Editing a nanobody against a MerR-type regulator

The target was a MerR-type helix-turn-helix transcription regulator from Desulfonema limicola, possibly a single domain of it.

Target sequence: MKKNDYGIGEVTHLTGVTIKQLRYWEEKNLIPKPERIVCGERAYRRYDEELLKLISTMKKLIDEGMTVSGASKKAQEIITDEEIKNMEVKNDA

Starting nanobody (VHH): QVQLQESGGGLVAAGGSLRLSCAASGNTQFIRTMGWYRQAPGKERELVASISISGSTYYADSVKGRFTISRDNAKNTVYLAMASLKPEDTAVYYCAAKELRGPRGPELPESEVNYWGQGTQVTVSS

Numbering ran sequentially along each chain, not by an antibody scheme. All structures were predicted, and every binding outcome was computed from them rather than measured.

The starting design used all three CDRs. In CDR1, Q29 hydrogen-bonded to the backbone of target N29, F30 lay against target N29, L30, I31, P32 and Q76, and R32 reached target T80 and E83. In CDR2, S54 touched target E83 and I84. In CDR3, L100 rested against target E50, L54 and I79, while R101 formed a salt bridge with target E35, and R104 with target E50 and E82. The backbones of binder G102 and G105 hydrogen-bonded to target D48 and E83, respectively. Each variant was built on the best design so far, the incumbent, and judged against it.

The first variant carried S54→A and G105→S. The takeaway was that predicted binding improved. Alanine kept the contact with target E83 and I84 but could not hydrogen-bond to E83. Position 105 lost its backbone bond to that glutamate, and binder R104 stopped resting against it. These losses did not explain the gain. Both edits were carried forward.

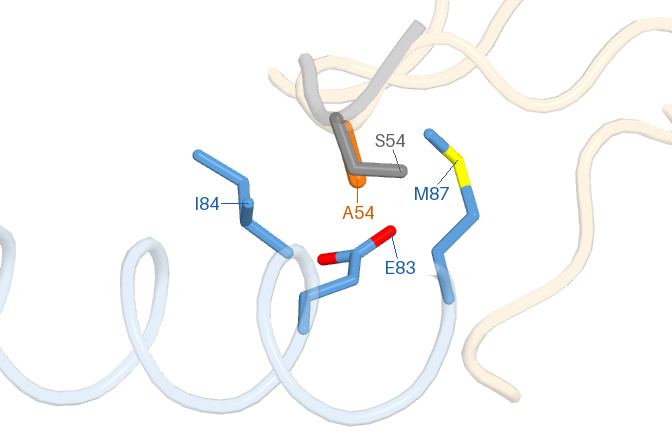
S54→A beside target E83, I84 and M87, with the old side chain gray, the new one orange and target residues blue. These views use one predicted model apiece and draw its polar contacts as dashes; the description keeps to bonds found in a majority of the models.

My read on R32→D with I53→T was a large loss in predicted affinity. R32 had hydrogen-bonded to target T80 and paired with target E83, while binder I53 in CDR2 only grazed them. The variant could not be placed reliably. Putting a negative charge near E83 was a plausible cause, though the edits were not separated.

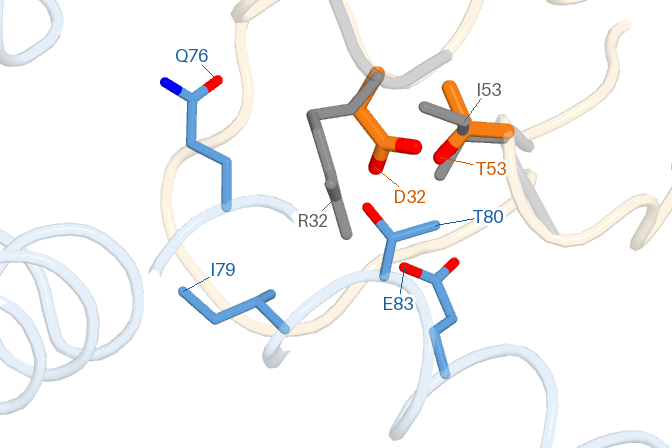
R32→D and I53→T, laid onto the earlier pose, with target Q76, I79, T80 and E83.

Within the binder, R32→K and L100→F sharply decreased modelled affinity. Lysine formed salt bridges with target E50 and E83 but lacked the hydrogen bond to T80. Phenylalanine added target L54 and Q76 to the incumbent leucine's E50 and I79. The pose shifted: binder P106 met target M87, while binder Q29 and S52 lost their hydrogen bonds to target N29 and E83, and A54 left E83. The new contacts apparently did not compensate.

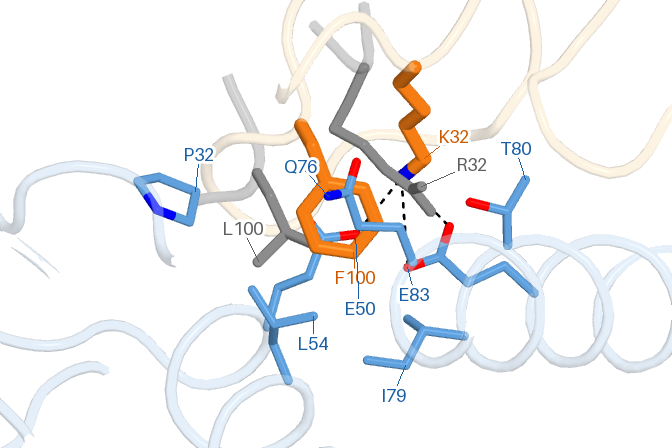
L100→F and R32→K with target P32, E50, L54, Q76, I79, T80 and E83.

Logged S52→N with L100→F: predicted affinity worsened greatly. Phenylalanine made the same broader contacts, but asparagine did not keep serine's hydrogen bond to target E83. The pose moved again, and binder R104 settled against target E83 while losing its salt bridge to E82. Both shifted variants contained F100, but each had another edit that could have been responsible.

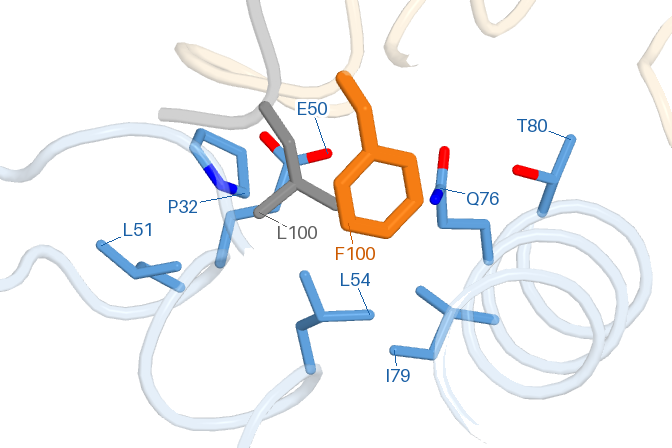
L100→F with target P32, E50, L51, L54, Q76, I79 and T80.

With F30→Q and S52→L installed, the binder was expected to be far inferior. No dependable pose emerged. Glutamine replaced the ring that had covered target N29 through P32 and Q76, and leucine removed a hydroxyl bonded to target E83. Either the lost nonpolar surface or the lost hydrogen bond could have mattered.

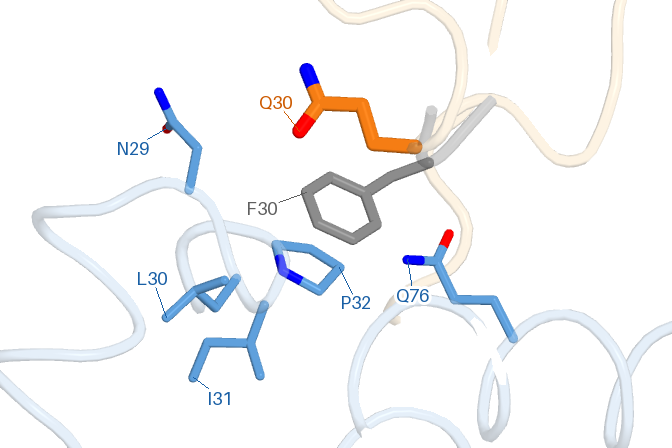
F30→Q, laid onto the earlier pose, with target N29, L30, I31, P32 and Q76.

The computed effect of Q29→S and R101→T was a large reduction in binding. Q29 had bonded to the backbone of target N29, and R101 had paired with target E35. Both replacements were shorter, and threonine had no charge, so lost reach and attraction may explain why the placement became uncertain.

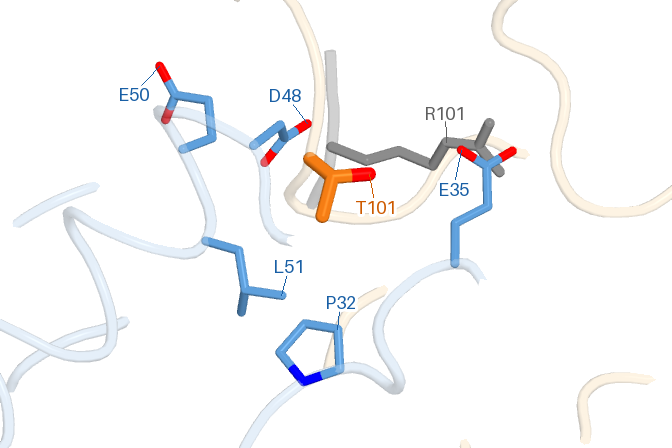
R101→T with target P32, E35, D48, E50 and L51.

For A54→S with L100→Y, the takeaway was better predicted binding. Serine restored the hydrogen bond to target E83, and binder R104 again lay against that residue. Tyrosine kept leucine's contacts with target E50 and I79, extended to P32, L51, L54 and Q76, and hydrogen-bonded to Q76. A ring with a polar tip seemed suited to this partly nonpolar patch, although neither edit could take sole credit. This variant became the incumbent, retaining S105.

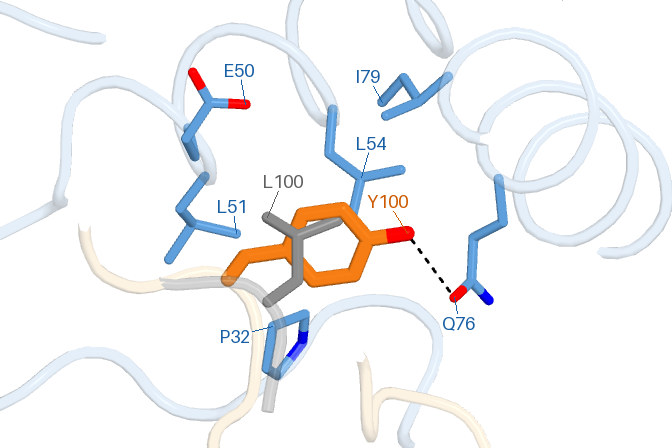
L100→Y with target P32, E50, L51, L54, Q76 and I79.

I read R32→Q with I53→N as a steep drop in predicted affinity. The complex had no trustworthy arrangement. Glutamine could not reproduce arginine's salt bridge to target E83, and I53 had again been only marginally in contact. Given the lysine variant too, position 32 may have needed both the charge and the hydrogen-bonding geometry of arginine.

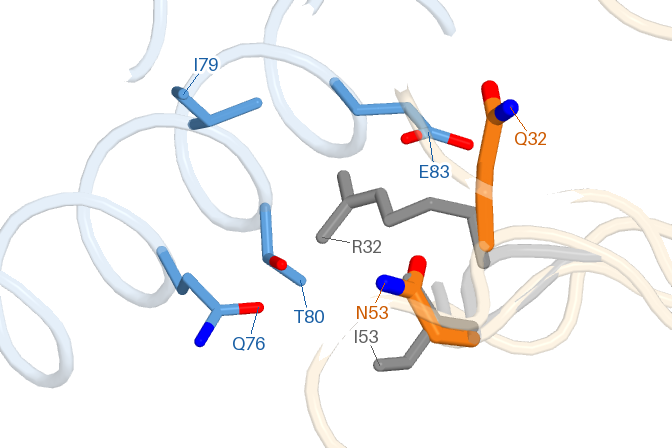
R32→Q and I53→N, laid onto the earlier pose, with target Q76, I79, T80 and E83.

Together, S52→G and S54→N greatly decreased the binder's modelled affinity. Both hydrogen bonds from these serines to target E83 disappeared. Glycine made no lasting contact, and asparagine lay against target I84 and M87. Binder Y100 also lost target L51 and its bond to Q76, and R104 lost its salt bridge to target E82, suggesting that loosening CDR2 disturbed CDR3.

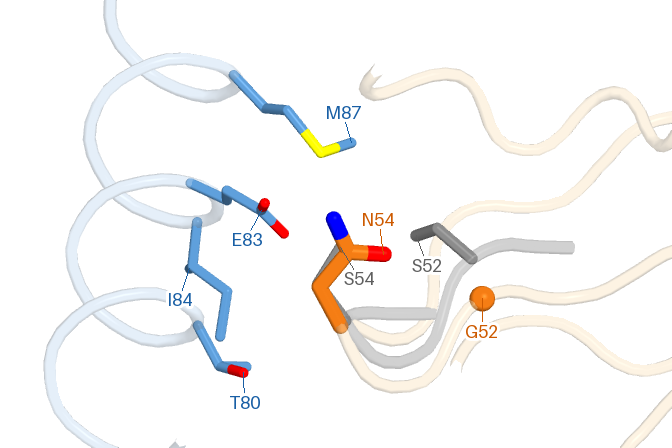
S54→N and S52→G with target T80, E83, I84 and M87.

Logged S52→A with I53→M: computed affinity fell a long way. Methionine made fuller contact with target T80 than isoleucine had, but alanine could not bond to target E83. Binder S54 lost its own bond to E83, and N114 in CDR3 lost one to target E35. The S52 hydroxyl may have helped hold these neighboring contacts in register.

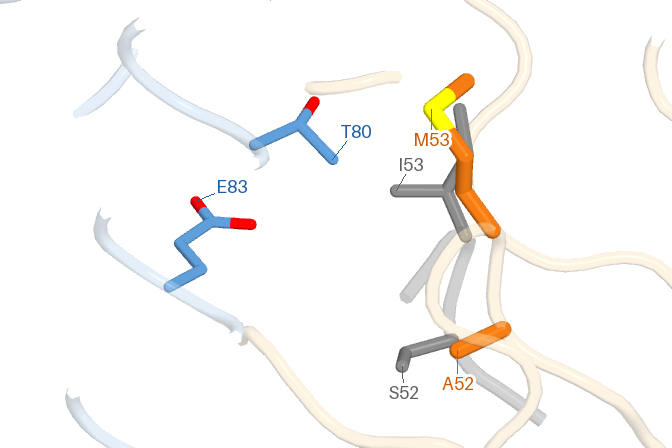
I53→M and S52→A with target T80 and E83.

With F30→Y and S52→L installed, the prediction was a much inferior binder. Its position on the target was unresolved. Tyrosine added a hydroxyl to the ring lying along target N29 through P32, while leucine again took away the bond to target E83. That leucine left the tyrosine's own effect unknown.

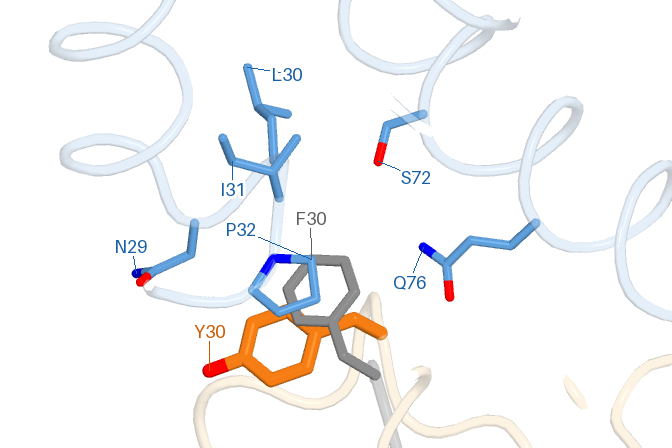
F30→Y with target N29, L30, I31, P32, S72 and Q76.

The modelled effect of Q29→A and G102→H was a severe reduction in binding, with no credible pose. Alanine had no side-chain group to bond to the backbone of target N29. Histidine added bulk where glycine's backbone had met target D48, possibly crowding that approach or restricting the loop's shape.

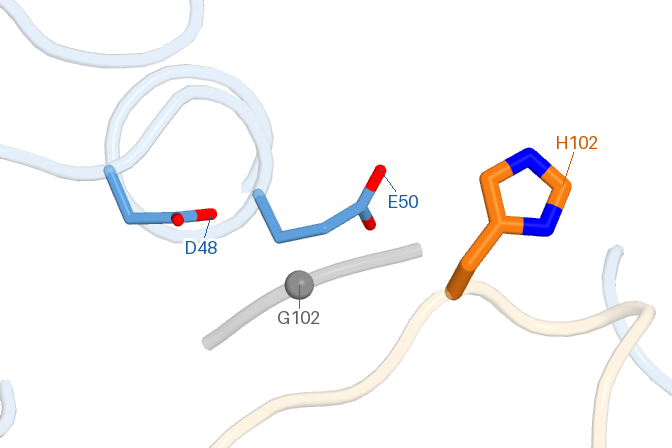
G102→H, laid onto the earlier pose, with target D48 and E50.

The takeaway for S54→K with Y100→I was that predicted binding deteriorated badly. The variant found no reliable placement. Lysine offered a charge complementary to target E83, but may have been too long for serine's place beside I84. Isoleucine gave up tyrosine's broad coverage and its bond to target Q76.

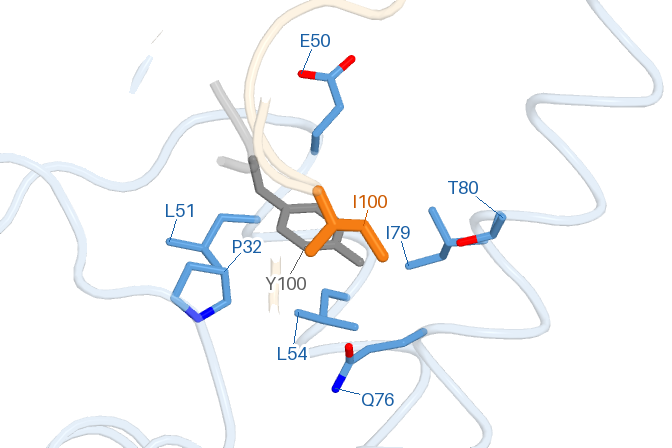
Y100→I with target P32, E50, L51, L54, Q76, I79 and T80.

My read on G102→E with S105→T was a major loss of expected affinity. The binding geometry was uncertain. Glutamate brought bulk and negative charge next to target D48, the glycine's backbone partner. S105 had only brushed target M87, so position 102 was the likelier cause, though this was not isolated.

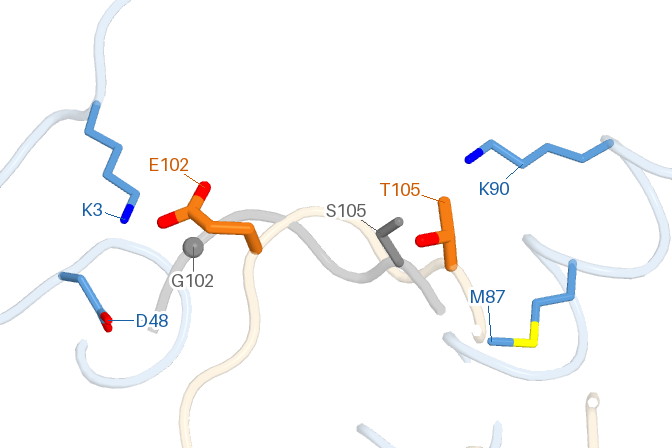
G102→E and S105→T with target K3, D48, M87 and K90.

Combining F30→Y and S54→E strongly decreased computed affinity. Again no pose could be trusted. Glutamate replaced a hydrogen-bond donor to target E83 with a like charge, which probably repelled it. That offered an explanation whether or not target N29 through P32 could accommodate tyrosine.

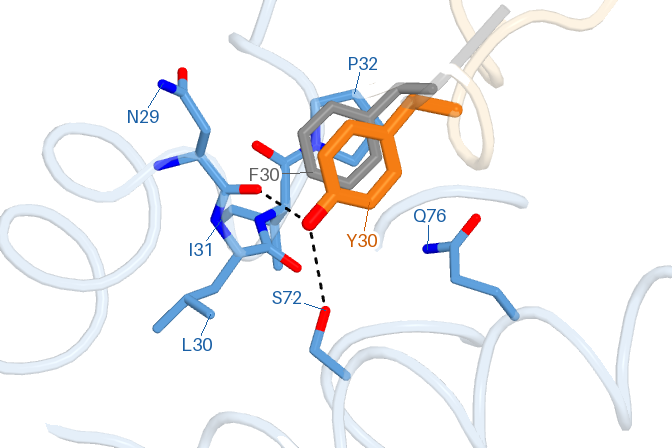
F30→Y with target N29, L30, I31, P32, S72 and Q76.

Logged S54→D with S105→Y: predicted affinity was far worse, and the complex was poorly defined. Aspartate, like glutamate, would have faced target E83 with a negative charge. Tyrosine added a large ring where serine had scarcely reached target M87, so crowding was also possible.

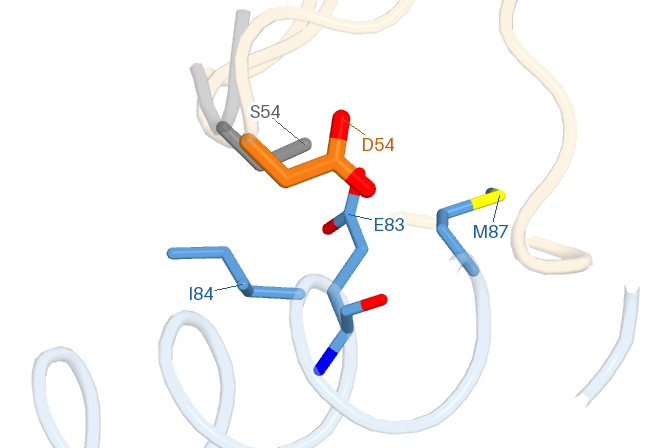
S54→D, laid onto the earlier pose, with target E83, I84 and M87.

With Y100→L and R101→T installed, the binder was predicted to be far inferior. No convincing pose remained. Leucine gave up the ring and the bond to target Q76, and threonine removed the charge paired with target E35. Earlier incumbents had bound in the models with L100, and both T101 variants fared badly, which pointed toward the loss of arginine.

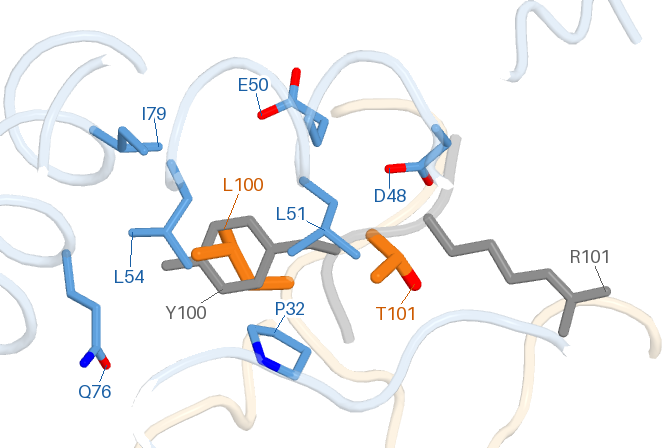
Y100→L and R101→T with target P32, D48, E50, L51, L54, Q76 and I79.

The best design overall came from the A54→S and L100→Y variant. Since position 54 had returned to serine, it differed from the start only by L100→Y and G105→S. Its predicted binding was far better than the start's, and its interface was modelled with confidence.

Final sequence: QVQLQESGGGLVAAGGSLRLSCAASGNTQFIRTMGWYRQAPGKERELVASISISGSTYYADSVKGRFTISRDNAKNTVYLAMASLKPEDTAVYYCAAKEYRGPRSPELPESEVNYWGQGTQVTVSS

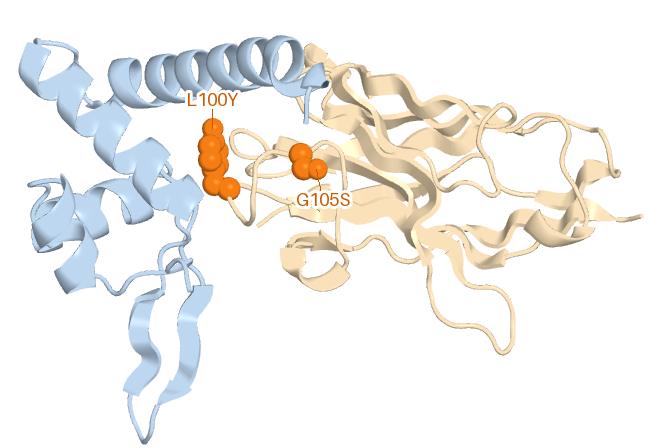
The whole final complex, with the target pale blue, the binder pale orange and side chains that differ from the start as orange spheres.

Because edits always came in pairs, preferences at single positions remained inferences. The predictions favored aromatic coverage from binder F30 along target N29 through P32, and from Y100 across target P32, E50, L51, L54 and I79, with a hydrogen bond to Q76. They favored arginines facing the target's acids: binder R32 at E83, R101 at E35 and the unedited R104 at E50 and E82. Small hydroxyls at binder 52 and 54 suited target E83, although alanine was tolerated at 54. Binder Q29 and G102 supplied bonds to target N29 and D48, while S105 was retained without a clear contact role.

The predictions disfavored acidic side chains near target E83 or D48, bulk at binder 54 or 102, and replacing binder F30, R32, S52 or R101. Extra contact area was not favored when it came with the loss of the surrounding hydrogen bonds and salt bridges.